The target is bacterial ribosome-binding factor A.

Target sequence: MDYNRSDRVGDLLLELVSQLLMKEVSDPRIGAITLTGAEVSKDLRHAKIYFSILEGSEKKTQVASGLKSATGFIRGRVAKDLKLRFVPTIEFIYDETEDRARRIEDLLKQADVKKTT

Starting antibody Fv, numbered sequentially along each chain: VH: QVQLQESGPGLVKPSETLSLTCTVSGYSITSGGFWGWIRQPPGKGLEWIGSIHDLGYALYNPSLKTRVTISVDTSKNQFSLKLSSVTAADTAVYYCARLPHEKIGFRIVPLRGLDIWGQGTMVTVSS VL: QSALTQPPSASGSPGQSVTISCTGTSSDVVNLNYVSWYQQHPGKAPKLMIYEVSKRASGVPDRFSGSKSGNTASLTVSGLQAEDEADYYCSSALSDFTFVFGGGTKLTVL

Modelled complex:
């Protein structure tokens, strides 16, 4: 699979934004989250960063609001910390995939269905 | 076939700098993921030292951060470790390893596992 | 002092099953959804066996399985064979992309 320039920027943003969220963003709405993926446009102008909430989804709206309010700070820090020629806009998107997988596992346990090894 | 191989001096004097290079073959270090250094003192467990992206961003174990520099040379398909001010406690087998990312559709997803390791190189810190 | 705790040893007879636990401490942000397991024979590099709790790495036999419950991840080796005698390490990539390893478990095949 070809790994272009936008994919390499996606790798980098996942780590850098995770570090900024853990160390520099103090918004109480955000809490404990994990970044699960990134999608950077080929022109490098836009980034989608996917997140999940470590202890479930009940604070989804609150966390999303906190991330949105922190986006300007995060983007400014990304511009300063990386020597990229331009910094994409950043949109945080809740990752529904992890919630759906957990829900399926819970349903299988309740139904007492044997899993294939 | 992806292979990683550590190289560097096996003996380092106390207070000097330990310097190692990992050469990657069969895979371009610009093709995704992060590149890590791990060490294991004789008879003891594994300790993550740090990792680096091919664009030059590095992350370090906080307990070692003041002494560690990891660097990358994409033209040689290599990444390197420098650990300064070594003592006998830094005697260990040093490994390099790949932390791959996966592209699923348009999304880059971290695998969060070290899937390919070098053979390891023993570095002894002794007078 | 490790954020992941493993028993120092485990044992079983050929053909039996053995389970190795990996428990996260409550004081750290340890995401057990990203637990990986490594096998290390003496003098050899670690080999990735399991990632993301239960996914087997390429070439790993299906008698190796992983799971988690609560704050504990588990590696189960069924149909124990002599070559399974090795050290086993759990690891987690934390939310900030740092890595932590458990202290290791020496598996003995009796």
């Amino acid at each position: 699979m070809d790994y272009n320039r936008s994919d390499r920027v996606g790798d980098l943003l996942l780590e850098l934004v995770s570090q900024l969220l853990m160390k520099e963003v103090s918004d109480p709405r955000i809490g404990a989250i994990t970044l699960t993926g990134a999608e950077v446009s080929k022109d490098l102008r836009h980034a989608k960063i996917y997140f999940s909430i470590l202890e479930g989804s009940e604070k989804k709206t609150q966390v999303a609001s906190g991330l949105k309010s922190a986006t300007g700070f995060i983007r400014g820090r990304v511009a300063k910390d990386l020597k990229l020629r331009f910094v994409p806009t950043i949109e945080f998107i809740y990752d529904e995939t992890e919630d759906r997988a957990r829900r399926i596992e819970d349903l299988l346990k309740q139904a007492d269905v044997k899993k294939t090894t | 076939q992806v292979q990683l191989q550590e190289s560097g001096p096996g003996l380092v004097k106390p207070s000097e700098t330990l310097s190692l290079t990992c050469t990657v073959s069969g895979y371009s270090i610009t093709s995704g993921g992060f590149w890590g250094w791990i060490r294991q003192p004789p008879g003891k467990g594994l300790e993550w030292i740090g990792s680096i992206h091919d664009l030059g961003y590095a992350l370090y174990n906080p307990s070692l951060k003041t002494r560690v520099t990891i660097s990358v040379d994409t033209s040689k398909n290599q990444f390197s470790l420098k650990l300064s001010s070594v003592t006998a406690a830094d005697t260990a087998v040093y490994y390099c390893a790949r932390l791959p990312h996966e592209k699923i559709g348009f999304r880059i997803v971290p695998l969060r596992g070290l899937d390919i390791w070098g053979q390891g190189t023993m570095v002894t810190v002794s007078s | 002092q490790s954020a992941l705790t493993q028993p120092p040893s485990a044992s079983g007879s050929p053909g039996q099953s053995v389970t190795i636990s990996c428990t996260g401490t409550s004081s750290d942000v340890v995401n057990l959804n990203y637990v990986s397991w490594y096998q290390q024979h003496p003098g050899k590099a670690p080999k990735l066996m399991i990632y993301e709790v239960s996914k087997r790495a390429s070439g790993v036999p299906d008698r190796f399985s992983g799971s988690k419950s609560g704050n504990t991840a588990s590696l189960t080796v069924s149909g124990l064979q002599a070559e399974d005698e090795a050290d086993y390490y759990c690891s987690s990539a934390l939310s900030d992309f740092t890595f932590v390893f458990g202290g290791g478990t020496k598996l003995t095949v009796l």

All structures and binding outcomes here were computed rather than measured.

The first mutant combined four heavy-chain mutations: S to Y at position 31, G to P at 32, L to Y at 59 and P to N at 110. L59 had packed against target E15 and Q19, while S31 grazed target Y3, G32 grazed Y3 and D11, and P110 grazed L14, T36 and G37. The mutant was predicted to bind more weakly than the starting baseline. It had no reliable pose, and no single mutation could be blamed.

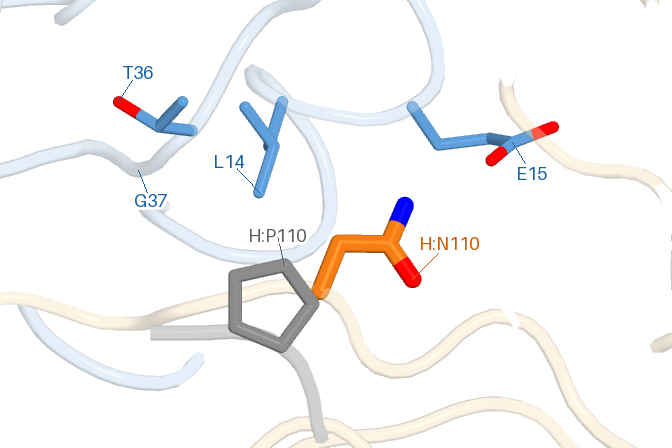
Heavy-chain P to N at 110 near target L14, E15, T36 and G37, with the old side chain gray, the new orange and the target blue. Each close-up shows one of several predicted models, with close polar atoms joined by dashes; some don't hold up in repeat predictions, and the text doesn't count them.

Next came heavy-chain D to R at position 54, Y to V at 57, I to L at 108 and R to G at 112. D54 had formed a salt bridge with target R8, and Y57 lay against target L12, E15 and L16. I108 touched target Y3 and D7 and paired backbones with A38, while R112 hydrogen-bonded to the target's L35 backbone. The set was predicted to impair binding severely, leaving no credible pose. Placing arginine opposite R8 was one plausible cause among several.

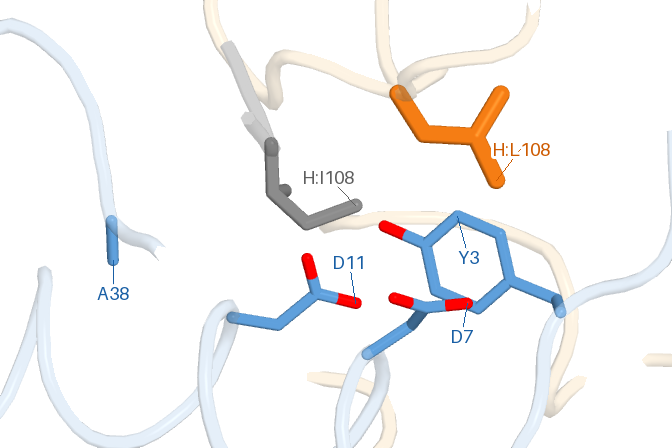
Heavy-chain I to L at 108, overlaid on the earlier pose near target Y3, D7, D11 and A38.

Heavy-chain F to N at position 34 replaced a ring resting on target D11 and E15. This was predicted to be beneficial and became the baseline. Asparagine hydrogen-bonded to E15, although heavy-chain G33 and H53 lost their hydrogen bonds to D11. In this pose, an amide probably suited the acidic surface better than a ring.

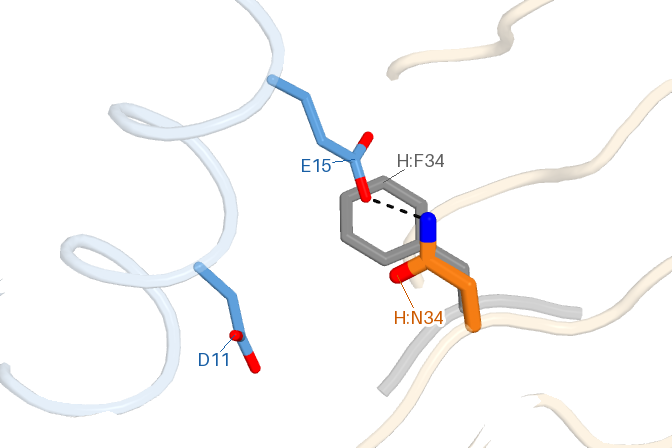
Heavy-chain F to N at 34 beside target D11 and E15.

Light-chain S to W at position 95 removed a hydroxyl that hydrogen-bonded to the backbone of target I33. The mutant was predicted to bind more weakly. Tryptophan packed against target I33, T34 and L54, but this apparently did not repay the lost polar contact.

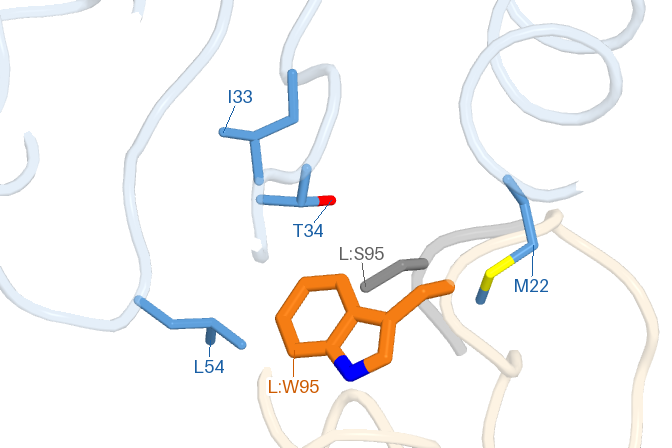
Light-chain S to W at 95 with target M22, I33, T34 and L54.

Heavy-chain G to F at position 32 added a ring where glycine had only brushed target Y3. The mutation was predicted to be deleterious. Phenylalanine made little more contact, though heavy-chain R107 gained packing on target E39. The contacts did not explain the loss; perhaps the loop needed glycine's flexibility.

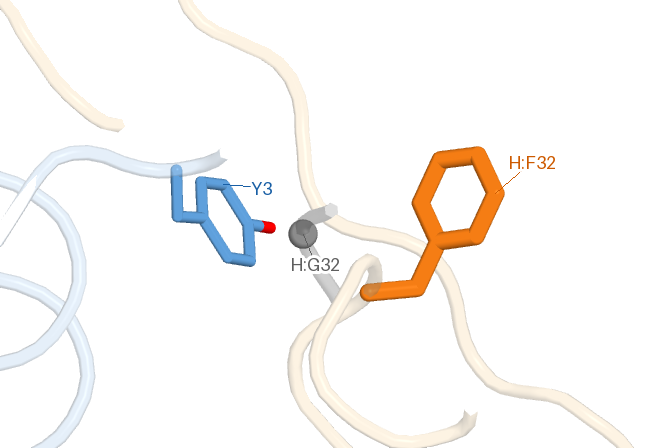
Heavy-chain G to F at 32 near target Y3.

Heavy-chain L to D at position 55 altered a side chain nestled against target R8 and L12. Binding was predicted to be far weaker, and no dependable pose emerged. Despite the nearby positive charge, this spot probably needed a nonpolar group to cover L12 and the hydrocarbon stem of R8.

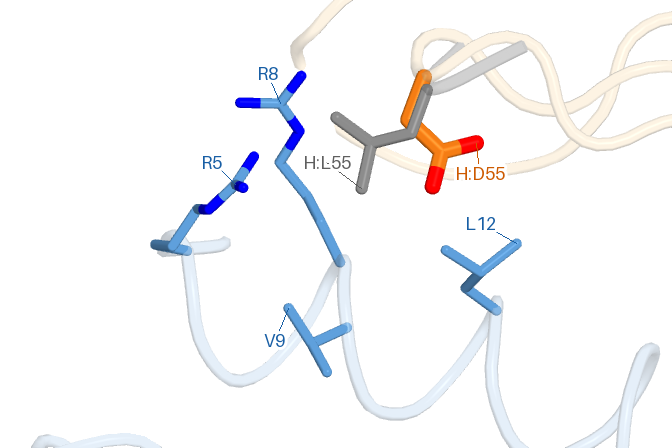
Heavy-chain L to D at 55, overlaid on the earlier pose near target R5, R8, V9 and L12.

Heavy-chain G to V at position 105 changed a residue that skimmed target M1. It was predicted to be neutral and was not kept. Heavy-chain R107 picked up contact with target E39, but valine itself found no lasting partner, suggesting a peripheral position.

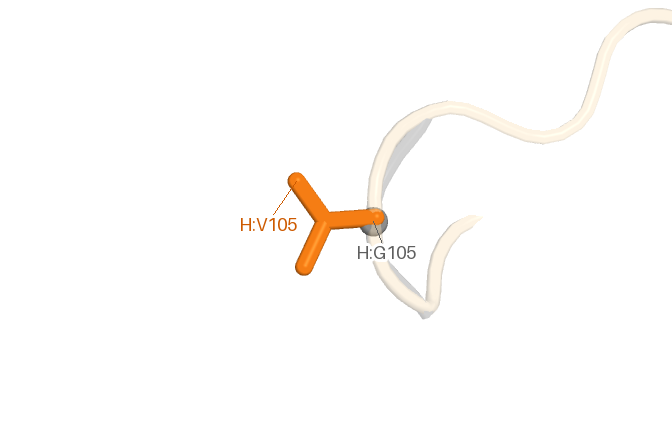
Heavy-chain G to V at 105, with no target residue close enough to draw.

Heavy-chain I to D at position 108 tested the residue that packed on target Y3 and D7 and paired backbones with A38. This was predicted to impair binding. Aspartate touched target L14 and paired with T36 instead, while heavy-chain R107 lost its packing on target G37 and Y50. The new carboxylate sat near target D11, so repulsion likely contributed.

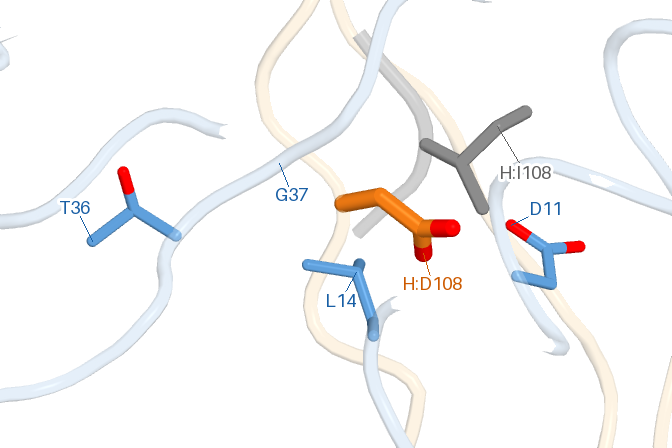
Heavy-chain I to D at 108 near target D11, L14, T36 and G37, with the old binder overlaid on the new pose.

Heavy-chain L to F at position 114 involved a residue with no steady target contact. The mutant was predicted to bind more tightly and became the baseline. Phenylalanine made no steady contact either, so any benefit was presumably indirect, perhaps through support of the CDR-H3 loop.

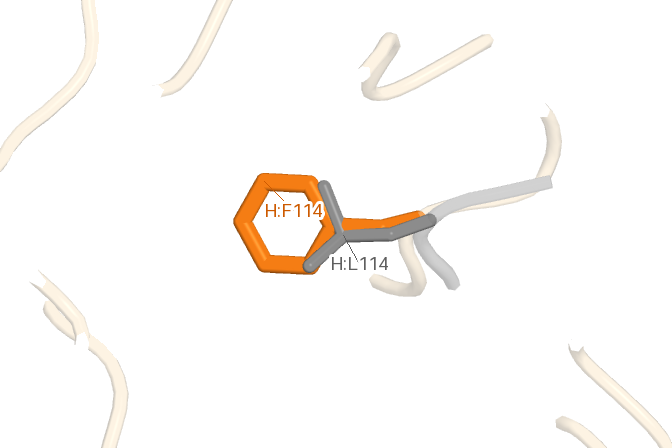
Heavy-chain L to F at 114, with no target residue close enough to draw.

Heavy-chain N to F at position 34 then restored the original ring in place of the amide bonded to target E15. The reversal was predicted to be strongly deleterious, with no trustworthy pose. In these surroundings, the hydrogen bond seemed to matter.

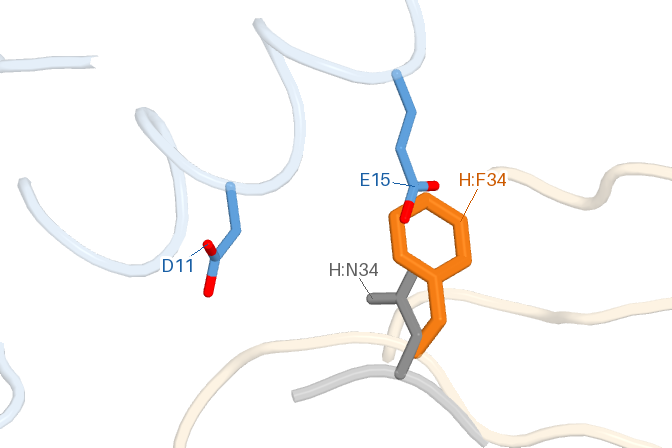
Heavy-chain N to F at 34, overlaid on the earlier pose beside target D11 and E15.

Another mutant carried heavy-chain G to R at position 33, L to V at 55, Y to W at 57 and R to M at 107. G33 had grazed target Y3 and D11, while L55 and Y57 together covered target R8, L12, E15 and L16. R107 had packed on target G37 and Y50 and formed a salt bridge with D95. The mutant was predicted to bind much more weakly and had no convincing pose. Disturbed helix packing or the missing salt bridge could have been responsible.

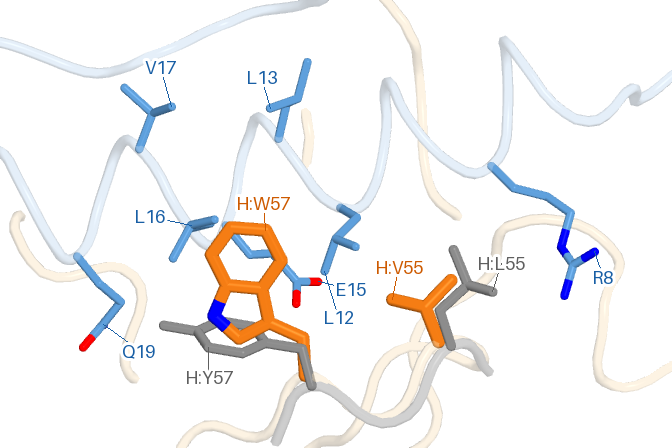
Heavy-chain Y to W at 57 and L to V at 55, overlaid on the earlier pose near target R8, L12, E15 and L16.

Light-chain D to I at position 96 replaced a residue that touched target M22 and hydrogen-bonded through its backbone to Q19. The mutation was predicted to impair binding. Isoleucine settled against target L14, S18 and L35, but light-chain S95 traded its hydrogen bonds to target I33 and T34 for one to Q19. That rearrangement may have outweighed the hydrophobic gain.

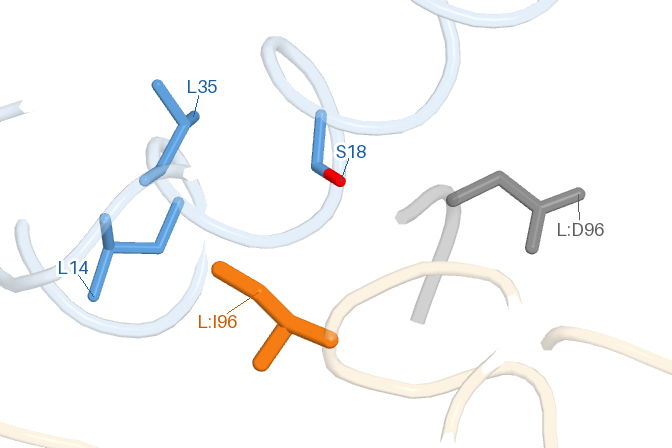
Light-chain D to I at 96 near target L14, S18 and L35, with the old binder overlaid on the new pose.

The next mutant joined heavy-chain N to F at position 34 and L to N at 99 with light-chain N to Q at 33 and D to I at 96. Heavy-chain N34 had bonded to target E15, and L99 had no steady contact. Light-chain N33 had brushed target E98, and D96 had engaged Q19 and M22. Together they were predicted to improve binding, and all were carried forward.

The pose shifted. Heavy-chain F34 now packed on target L12, N99 still had no steady partner, and G33 and H53 regained their bonds to target D11. Light-chain Q33 reached target L54, while I96 packed on L14, E15 and S18 and bonded through its backbone to E15. Two mutations that had been unfavorable alone thus belonged to a favorable set, possibly because the shift gave them different partners.

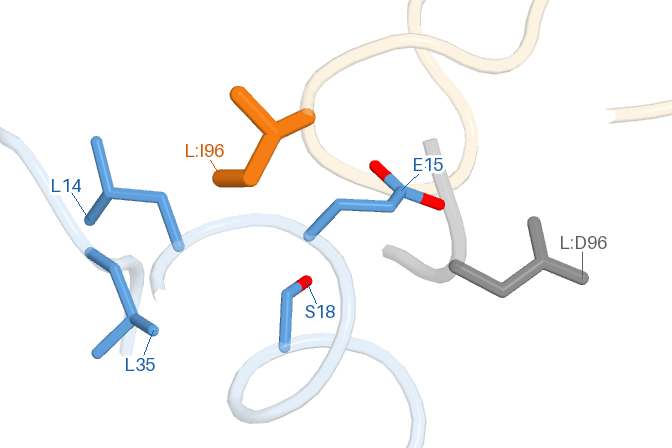
Light-chain D to I at 96 near target L14, E15, S18 and L35, with the old binder overlaid on the new pose.

Heavy-chain T to H at position 30 and D to I at 54 were then combined with light-chain E to D at 52 and F to L at 97. T30 had made a backbone hydrogen bond to target N4, and D54 the salt bridge to R8. E52 sat near the like-charged target E98, and F97 packed on target D11 and E15, also bonding to E15 through its backbone. Predicted binding was far weaker. H30 bonded to R8 instead, I54 merely packed on R8, D52 had no steady contact, and L97 kept only its packing on E15. The lost salt bridge and ring were likely contributors, though neither was tested alone.

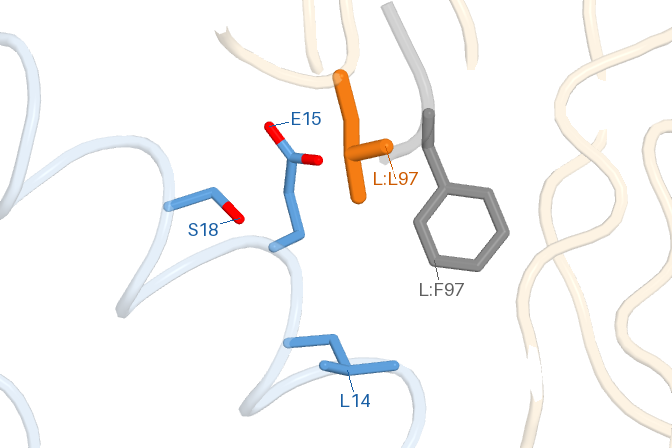
Light-chain F to L at 97 near target L14, E15 and S18, with the old binder overlaid on the new pose.

Heavy-chain V to I at position 109 enlarged a residue in glancing contact with target T36. Predicted binding was essentially unchanged, so the baseline stayed. Isoleucine also just grazed T36, suggesting the extra carbon had little to fill.

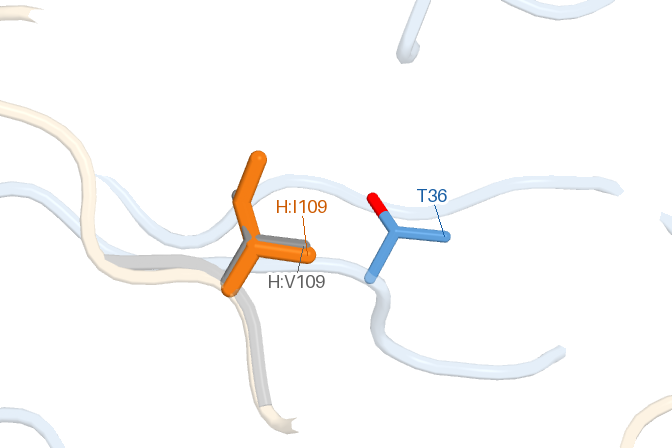
Heavy-chain V to I at 109 beside target T36.

The best design overall differed from the start by heavy-chain L to N at 99 and L to F at 114, and light-chain N to Q at 33 and D to I at 96. It was predicted to bind far more tightly, with a confidently modelled interface.

Final sequence: VH: QVQLQESGPGLVKPSETLSLTCTVSGYSITSGGFWGWIRQPPGKGLEWIGSIHDLGYALYNPSLKTRVTISVDTSKNQFSLKLSSVTAADTAVYYCARNPHEKIGFRIVPLRGFDIWGQGTMVTVSS VL: QSALTQPPSASGSPGQSVTISCTGTSSDVVNLQYVSWYQQHPGKAPKLMIYEVSKRASGVPDRFSGSKSGNTASLTVSGLQAEDEADYYCSSALSIFTFVFGGGTKLTVL

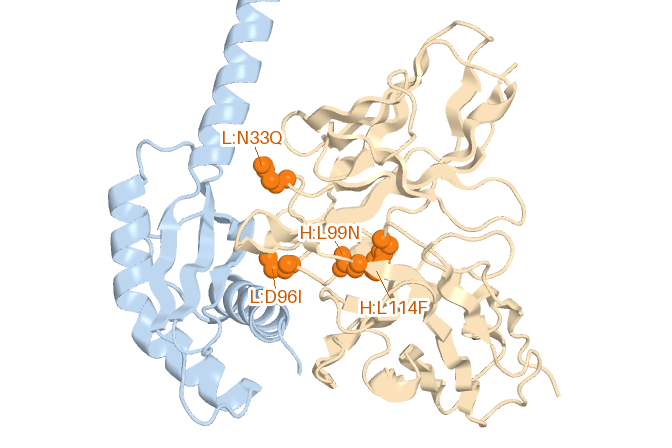
The final complex, with the target pale blue, the binder pale orange and side chains differing from the start as orange spheres.

The predictions favored hydrophobic cover for the target's helix, with heavy-chain F34, L55 and Y57 on target L12, and heavy-chain I108 and light-chain I96 on target L14. Polar partners surrounded this core: heavy-chain D54 for target R8, K103 for D7, and H53 and H101 for D11. Along the target's strands, heavy-chain I108 paired backbones with A38, R112 bonded to T34 and L35, and R107 lay over Y50 to reach D95. Light-chain S95 and F97 engaged target E15. Many of these contacts were never tested individually.

The predictions disfavored aspartate at heavy-chain 55 or 108 and large rings at heavy-chain 32 or light-chain 95. They favored the nonpolar residues at heavy-chain 34 and light-chain 96 only within the combination that shifted the pose.